Editing a nanobody against the UPF0125 protein SOFFGTOCOR_0301

The target was the Enterobacterales UPF0125 protein SOFFGTOCOR_0301, or possibly one domain of it: MLYMFNIKIAYAIPEKQFLLTINTAEGSTVKEAIIASGILLLRNEINLNINKVGIYNRLAKLTDILQDGDRVEIYRKLLFTPKDFFLKNLKKIKTMK

The starting binder was a nanobody of 120 residues: DVQLVESGGGLVQPGGSLRLSCAASGDISRIVITGWYRQAPGKQRELVATIQSSGSTNYADSVKGRFTISRDNAKNTVYLQMNSLRPEDTAVYYCNALKRQGEYTFYVYWGQGTLVTVSS

Here is the predicted structure of the unmutated complex.
Amino acid sequence: MLYMFNIKIAYAIPEKQFLLTINTAEGSTVKEAIIASGILLLRNEINLNINKVGIYNRLAKLTDILQDGDRVEIYRKLLFTPKDFFLKNLKKIKTMK
Amino acid sequence: DVQLVESGGGLVQPGGSLRLSCAASGDISRIVITGWYRQAPGKQRELVATIQSSGSTNYADSVKGRFTISRDNAKNTVYLQMNSLRPEDTAVYYCNALKRQGEYTFYVYWGQGTLVTVSS
């Protein structure tokens, strides 16, 4: 019998703090929980090859095994400067927050 | 709570078709995204298709042009029409649903899966 863990997936950008609650099987990885949560469909700017992830304010690997009650945080990309926001308003670009 | 029940799996020959159903029951009024995922033996679960409450759809590259996701609101059921099936489509297919709790908070529910086997 597989035990189900209660996991939270969080993603914060200016004025938007996403939090998804999901049940995952014991032994699930960080990556599996992020994919299963659907957050990537809600925020298509998230790219797990670029965005770093963490658990409890520390960096984590996508392959790390979750514990019950873990809160996985997807950190926004640190690719923007004030100049980049100006250029975004002039062109069609994806916002990374 | 939300309950999701998948059905429609089975054995089919390559090139054949199947339609999977994901019936939702319970407190379903705030479901915003329903999706189909699949998991082949020894592999991680992968996204197949999604449909948003708006009607917007998305597909994995491996199934584009062959699979179609749709929704019947009267039956609270989301379908996955699978055409031109290949042996590599063999998997347990799961549906999930994202239910909005607040502006940026969601609960995610999963069904128990239905097996699709594509082989001669």

The site combined a target strand, running from Lys16 to Ile22, with a neighbouring, largely helical stretch that included Ile35, Ala36, Ser37, Leu41 and Leu42. The binder's CDR3 loop lay along the strand, joined to it by backbone hydrogen bonds, while residues from CDR1, CDR2, CDR3 and the framework met the helical stretch. Residues are numbered sequentially along each chain, not by an antibody scheme.

Every structure and effect described here was computed, not measured. Each round edited the binder and compared the result with the parent sequence, meaning the best design up to that point.

Round 1. The edit Tyr107Gln replaced a CDR3 ring that rested against the target's Thr21. The variant looked like a worse binder than the parent sequence in the prediction, and it was dropped. It could not be placed on the target with confidence, so its contacts offered no explanation. Flexible glutamine may simply have made a poorer partner for Thr21.

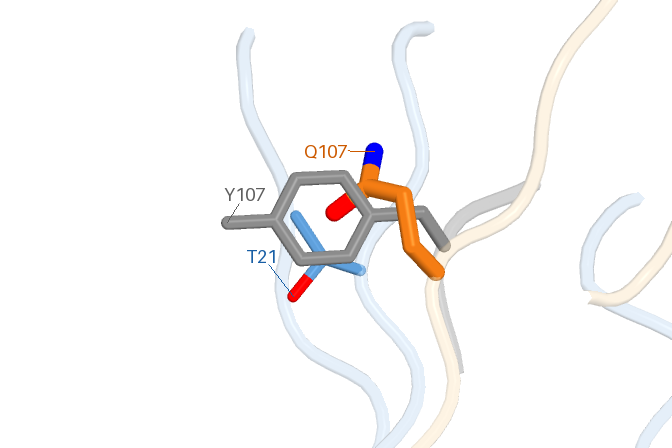
Tyr107Gln is shown beside the target's Thr21, with the old side chain gray, the new one orange and target residues blue. Dashes in these pictures mark polar contacts in a single prediction; the text counts only contacts that most of the models share.

Round 2. Asn96Arg changed a CDR3 residue that hydrogen-bonded to the backbone of the target's Ala36. Here the edit lowered predicted binding sharply and was discarded. No reliable complex emerged. Arginine is much longer than asparagine and carries a charge, so it may have been hard to accommodate this close to the target's helix.

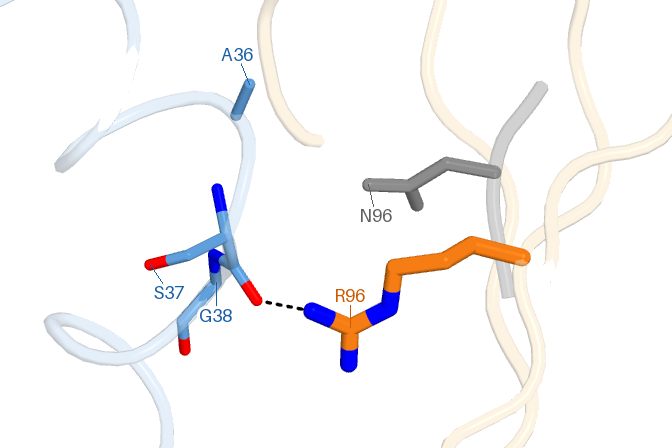
Asn96Arg is shown with the target's Ala36, Ser37 and Gly38.

Round 3. Leu98Val and Tyr104Gly were made together in CDR3. Leu98 had leaned on the target's Gly38 and Leu42, while Tyr104 had covered the target's Lys16, Gln17 and Phe18 and bonded, backbone to backbone, with its Leu19. With this pair, the binder's predicted affinity fell steeply, and neither edit was kept. The binding geometry became uncertain. Both edits removed contact surface, and glycine may also have loosened the loop, but their effects could not be separated.

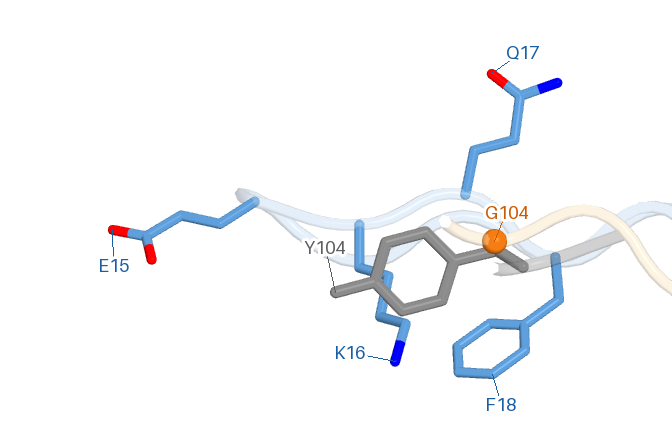
Tyr104Gly is shown with the target's Glu15, Lys16, Gln17 and Phe18.

Round 4. Tyr107Thr and Val108Ala shortened adjacent CDR3 side chains. Tyr107 had touched the target's Thr21, and Val108 had shared a backbone hydrogen bond with that residue while contacting the target's Ile22 and Ser37. For this pair, predicted binding was lower, and the parent sequence stood. The model gave no dependable arrangement of the two proteins, leaving the cause, and each edit's share in it, unknown.

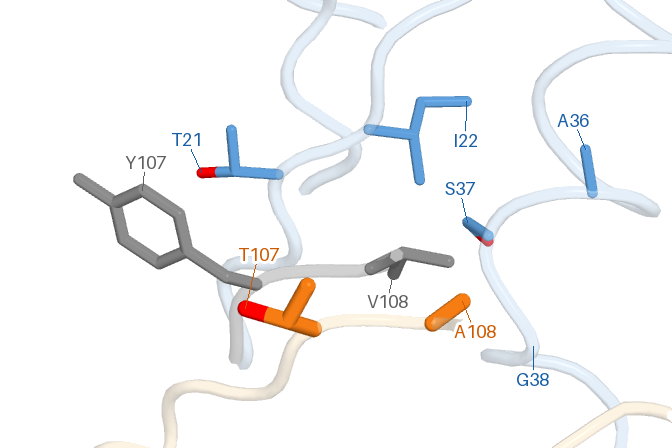
Tyr107Thr and Val108Ala are shown with the target's Thr21, Ile22, Ala36, Ser37 and Gly38.

Round 5. Thr105Val altered a CDR3 residue that only grazed the target's Leu19. The edit appeared detrimental to predicted binding and was set aside. The variant's position on the target was unresolved. Valine has nearly the shape of threonine but a methyl group in place of the hydroxyl, which suggested that this lightly engaged position preferred a polar side chain.

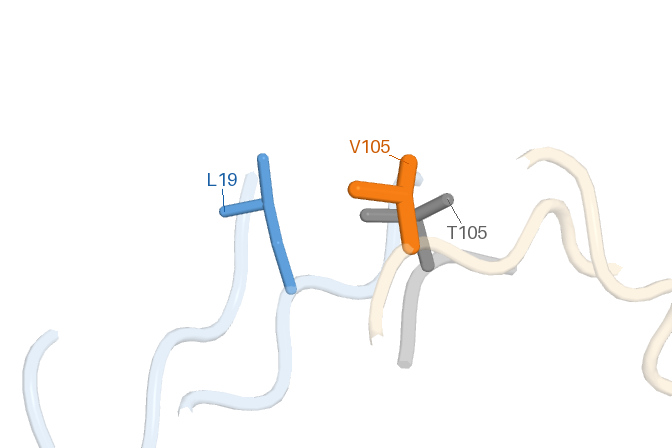
Thr105Val is shown beside the target's Leu19.

Round 6. Thr50Ile changed a CDR2 residue that sat against the target's Leu41. The variant looked like a far worse binder than the parent sequence in the model and was rejected. It yielded no trustworthy bound structure. Isoleucine might seem a natural partner for leucine, but its extra bulk may not have fitted, or the threonine hydroxyl may have been needed.

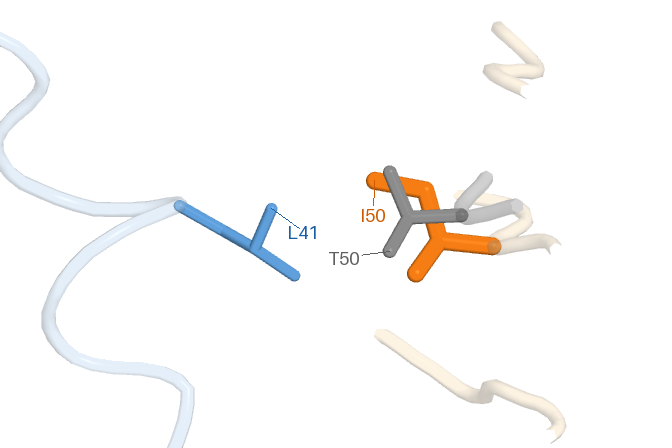
Thr50Ile is shown beside the target's Leu41.

Round 7. Val108His put a polar ring at the CDR3 position that contacted the target's Ile22 and Ser37 and paired with the backbone of its Thr21. Here the edit greatly lowered predicted binding, so valine stayed. The complex could not be modelled with confidence. The space between the target's strand and helix was plausibly too tight for histidine.

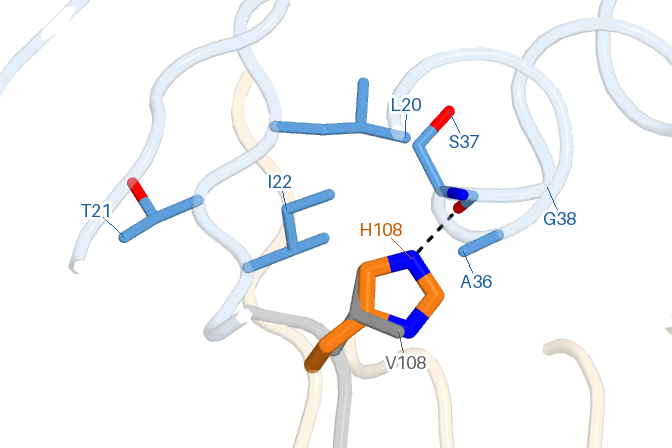
Val108His is shown with the target's Leu20, Thr21, Ile22, Ala36, Ser37 and Gly38.

Round 8. Tyr104Glu replaced the CDR3 ring lying over the target's Lys16, Gln17 and Phe18, at a position whose backbone bonded to the target's Leu19. With this edit, the binder's predicted affinity fell a long way, and the change was not retained. No convincing docked arrangement remained. Glutamate could in principle attract the target's Lys16, but the broad aromatic surface of tyrosine seemed to matter more.

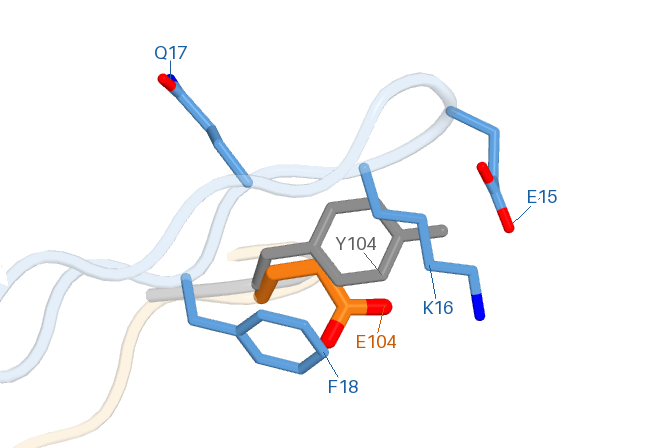
Tyr104Glu is shown with the target's Glu15, Lys16, Gln17 and Phe18.

Round 9. Phe106Leu changed the CDR3 residue nestled among the target's Phe18, Leu20 and Leu42, with its backbone hydrogen-bonded to the target's Leu19 and Thr21. For this edit, predicted binding was much lower, and phenylalanine was retained. The variant had no well-defined placement. Leucine is hydrophobic too, but it is smaller and not flat, so it probably filled this hollow poorly.

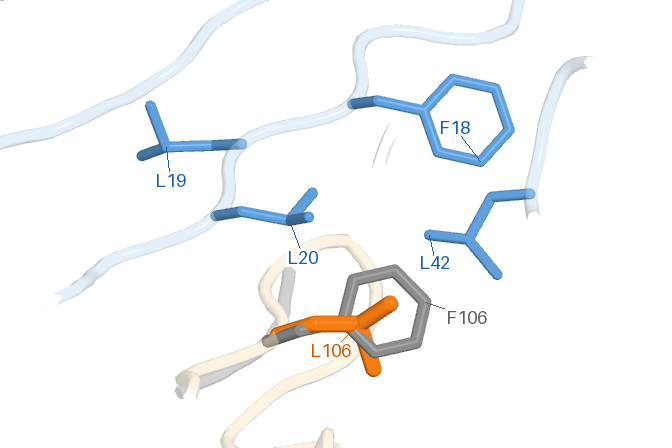
Phe106Leu is shown with the target's Phe18, Leu19, Leu20 and Leu42, the variant being laid onto the earlier design's pose.

Round 10. Thr50Phe in CDR2 was combined with Tyr104His in CDR3. Thr50 had touched the target's Leu41, and Tyr104 had spanned the target's Lys16 to Phe18 and paired with the backbone of its Leu19. The combination appeared highly detrimental to predicted binding and was abandoned. How the variant would sit was unclear. Crowding at position 50 or a smaller, more polar ring at 104 would each fit earlier rounds, but neither could be singled out.

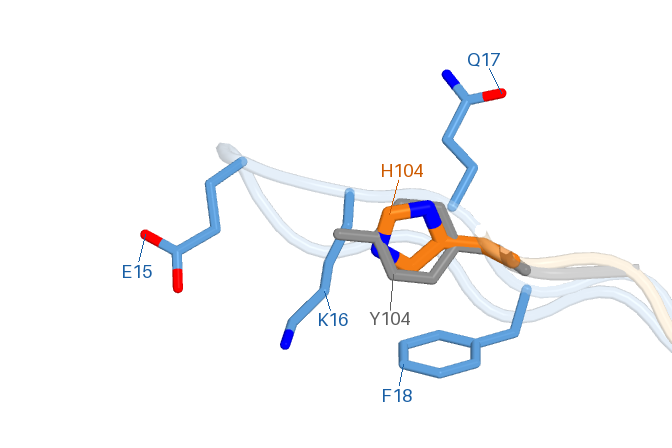
Tyr104His is shown with the target's Glu15, Lys16, Gln17 and Phe18.

Round 11. Thr105Glu placed a negative charge at the CDR3 position that brushed the target's Leu19. The variant looked like a better binder in the prediction, and it became the parent sequence. Glu105 still made only glancing contact with that leucine. Elsewhere, the binder's Ile33 in CDR1 lost touch with the target's Leu42, and its Asn96 lost the hydrogen bond to the target's Ala36. These contacts did not explain the gain, although a preference for polarity at position 105 would fit both this round and round 5.

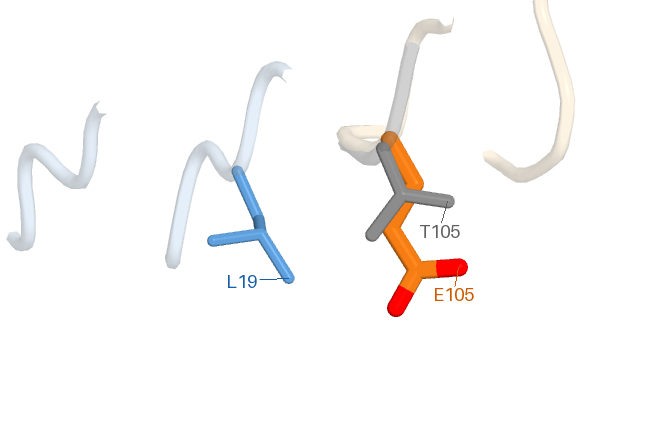
Thr105Glu is shown beside the target's Leu19.

Round 12. Thr57Leu changed a CDR2 residue with no consistent target contact. Here the edit kept predicted binding about steady and was not carried forward. Leu57 likewise stayed clear of the target, which probably explained the lack of effect. The binder's Ile33 regained its contact with the target's Leu42, without evident benefit.

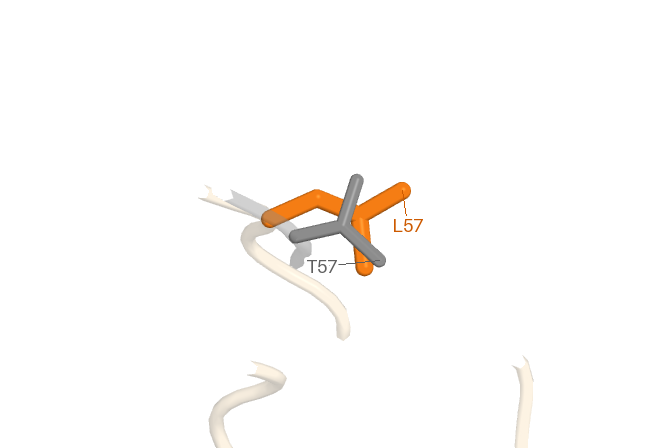
Thr57Leu is shown alone, as no target residue is close enough to be drawn.

Round 13. Gln52Arg changed another CDR2 residue that made no lasting contact with the target. With this edit, the binder's predicted affinity rose, and Arg52 joined Glu105 in the parent sequence. The arginine formed a hydrogen bond to the backbone of the target's Leu41. Its greater reach probably let the guanidinium group, a good hydrogen-bond donor, find a carbonyl oxygen that glutamine had not engaged.

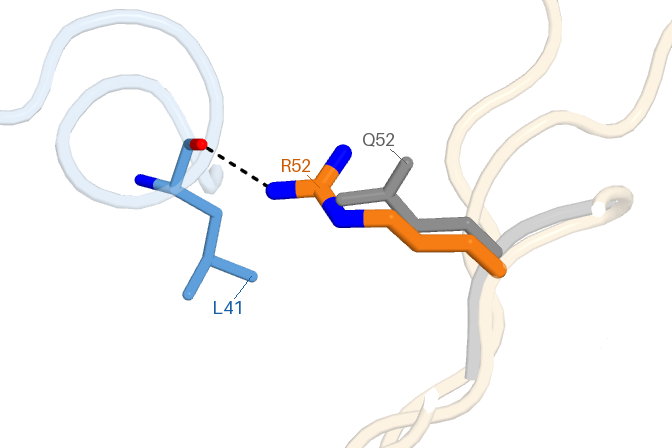
Gln52Arg is shown beside the target's Leu41.

Round 14. Phe106Trp enlarged the CDR3 ring that sat among the target's Phe18, Leu20 and Leu42. For this edit, predicted binding was far lower, and it was discarded. Trp106 kept the backbone bonds to the target's Leu19 and Thr21 and still touched its Leu20 and Leu42, but no longer its Phe18. The binder's Tyr104 also lost contact with the target's Lys16 and Phe18. The larger ring seemed to have disturbed the fit of the neighbouring part of the loop.

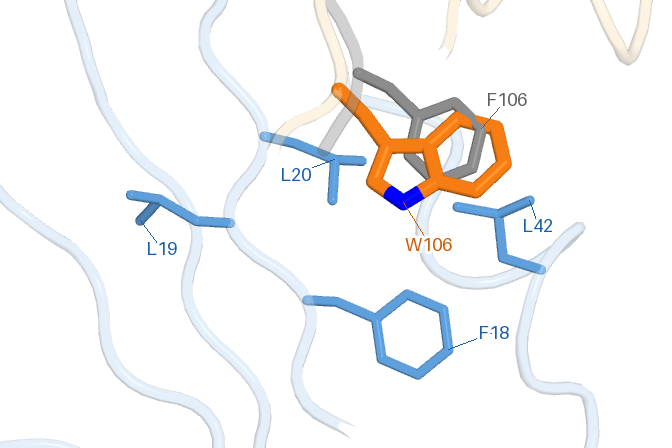
Phe106Trp is shown with the target's Phe18, Leu19, Leu20 and Leu42.

Round 15. Phe106Leu was tried again, now alongside Arg52 and Glu105, removing the ring that met the target's Phe18, Leu20 and Leu42. The edit appeared strongly detrimental to predicted binding and was dropped. Once more, no credible bound structure was obtained. The improvements elsewhere apparently could not make up for the missing ring.

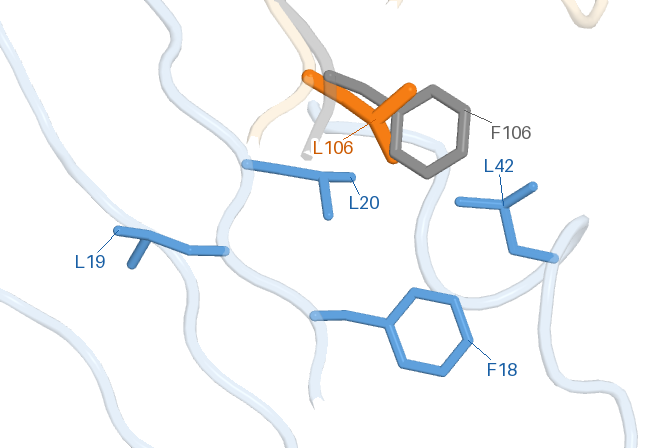
Phe106Leu is shown with the target's Phe18, Leu19, Leu20 and Leu42.

Round 16. Phe106Tyr added a hydroxyl to the same ring, amid the target's Phe18, Leu20 and Leu42. The variant looked like a worse binder than the parent sequence in the model and was not kept, though it suffered less than the leucine or tryptophan variants. Tyr106 preserved all those contacts, as well as the backbone bonds to the target's Leu19 and Thr21. The likely cost was that of placing a polar group in hydrophobic surroundings.

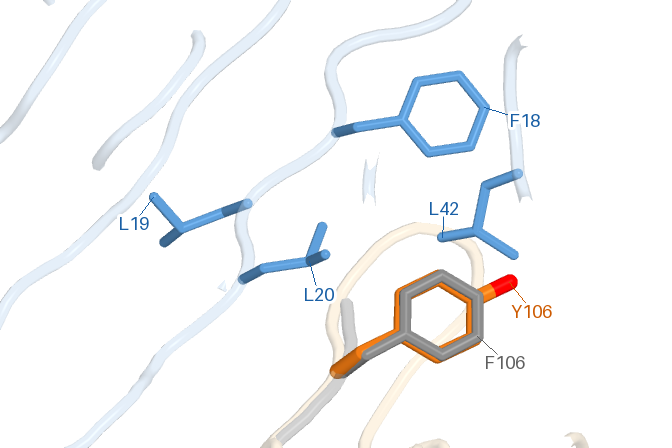
Phe106Tyr is shown with the target's Phe18, Leu19, Leu20 and Leu42.

Round 17. Arg52Met in CDR2 was paired with Tyr107Trp in CDR3. Arg52 had bonded to the backbone of the target's Leu41, and Tyr107 had rested against the target's Thr21. Here the pair lowered predicted binding, and the parent sequence was unchanged. Met52 made no stable target contact, while Trp107 touched the same threonine as before. Losing the arginine's hydrogen bond was a plausible cause, given round 13, but the tryptophan may also have contributed.

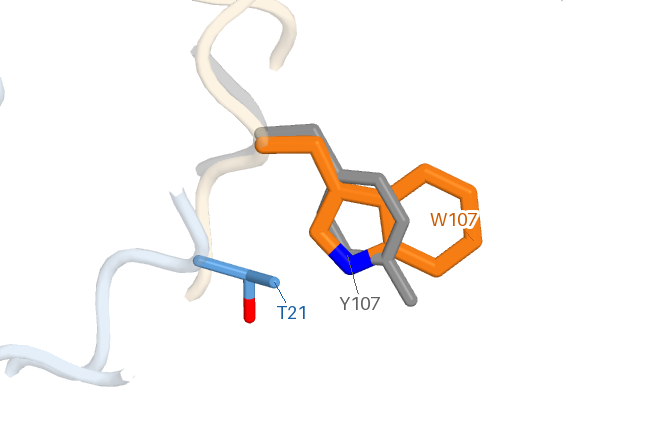
Tyr107Trp is shown beside the target's Thr21.

Round 18. Tyr107Thr and Val108Ala, the pair from round 4, were applied to the parent sequence carrying Arg52 and Glu105. Both old residues had engaged the target's Thr21, and Val108 had also touched its Ile22 and Ser37. With this pair, the binder's predicted affinity rose, and both edits were kept. Thr107 still met the target's Thr21. Ala108 retained the backbone bond to it and the contact with the target's Ser37, but no longer reached its Ile22. The binder's framework residue Trp110 gained a hydrogen bond to the backbone of the target's Ala36. The smaller side chains may have let the binder settle closer, though neither edit could be credited alone. The contrast with round 4 showed that the same edits could fare differently in a different parent sequence.

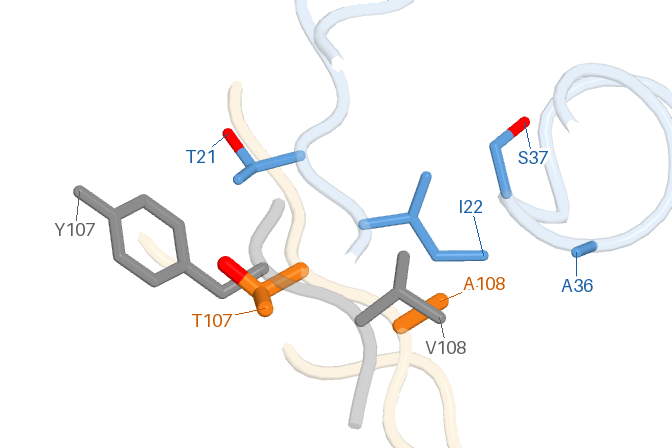
Tyr107Thr and Val108Ala are shown with the target's Thr21, Ile22, Ala36 and Ser37.

The best design overall carried Gln52Arg, Thr105Glu, Tyr107Thr and Val108Ala. It was predicted to bind far better than the starting nanobody, and its interface was modelled with confidence.

Its sequence was: DVQLVESGGGLVQPGGSLRLSCAASGDISRIVITGWYRQAPGKQRELVATIRSSGSTNYADSVKGRFTISRDNAKNTVYLQMNSLRPEDTAVYYCNALKRQGEYEFTAYWGQGTLVTVSS

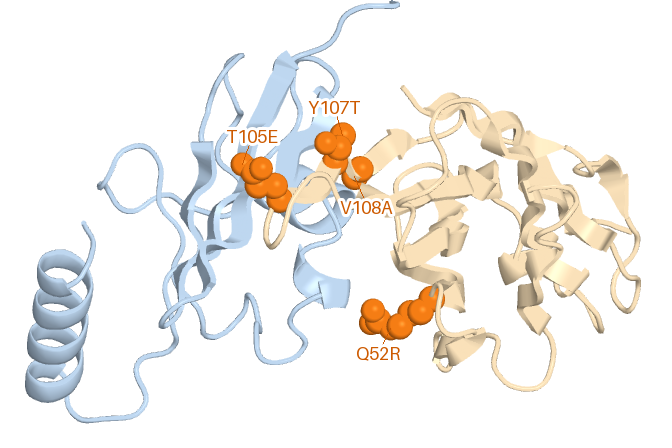
The whole final complex is shown with the target pale blue, the binder pale orange and the side chains that differ from the start as orange spheres.

For this target, the predictions favored a CDR3 that paired, through the backbone of positions 104, 106 and 108, with the target's Leu19 and Thr21. Position 106 called for phenylalanine to fit among the target's Phe18, Leu20 and Leu42, since smaller, larger and more polar replacements all fared worse. Position 104 did best with tyrosine over the target's Lys16 and Phe18. Position 105 favored glutamate over threonine or valine, despite hardly meeting the target. The compact pair Thr107 and Ala108 was preferred, but only once Arg52 and Glu105 were present.

On the helical side, the predictions favored a long hydrogen-bond donor, Arg52, reaching the backbone of the target's Leu41, with a small Thr50 against that same residue. The binder's Ile33, Leu98 and Trp110 completed this face, though none was edited on its own. The changes to avoid were added bulk at binder positions 50 and 108, arginine at 96, valine at 105, and replacement of the rings at 104 and 106.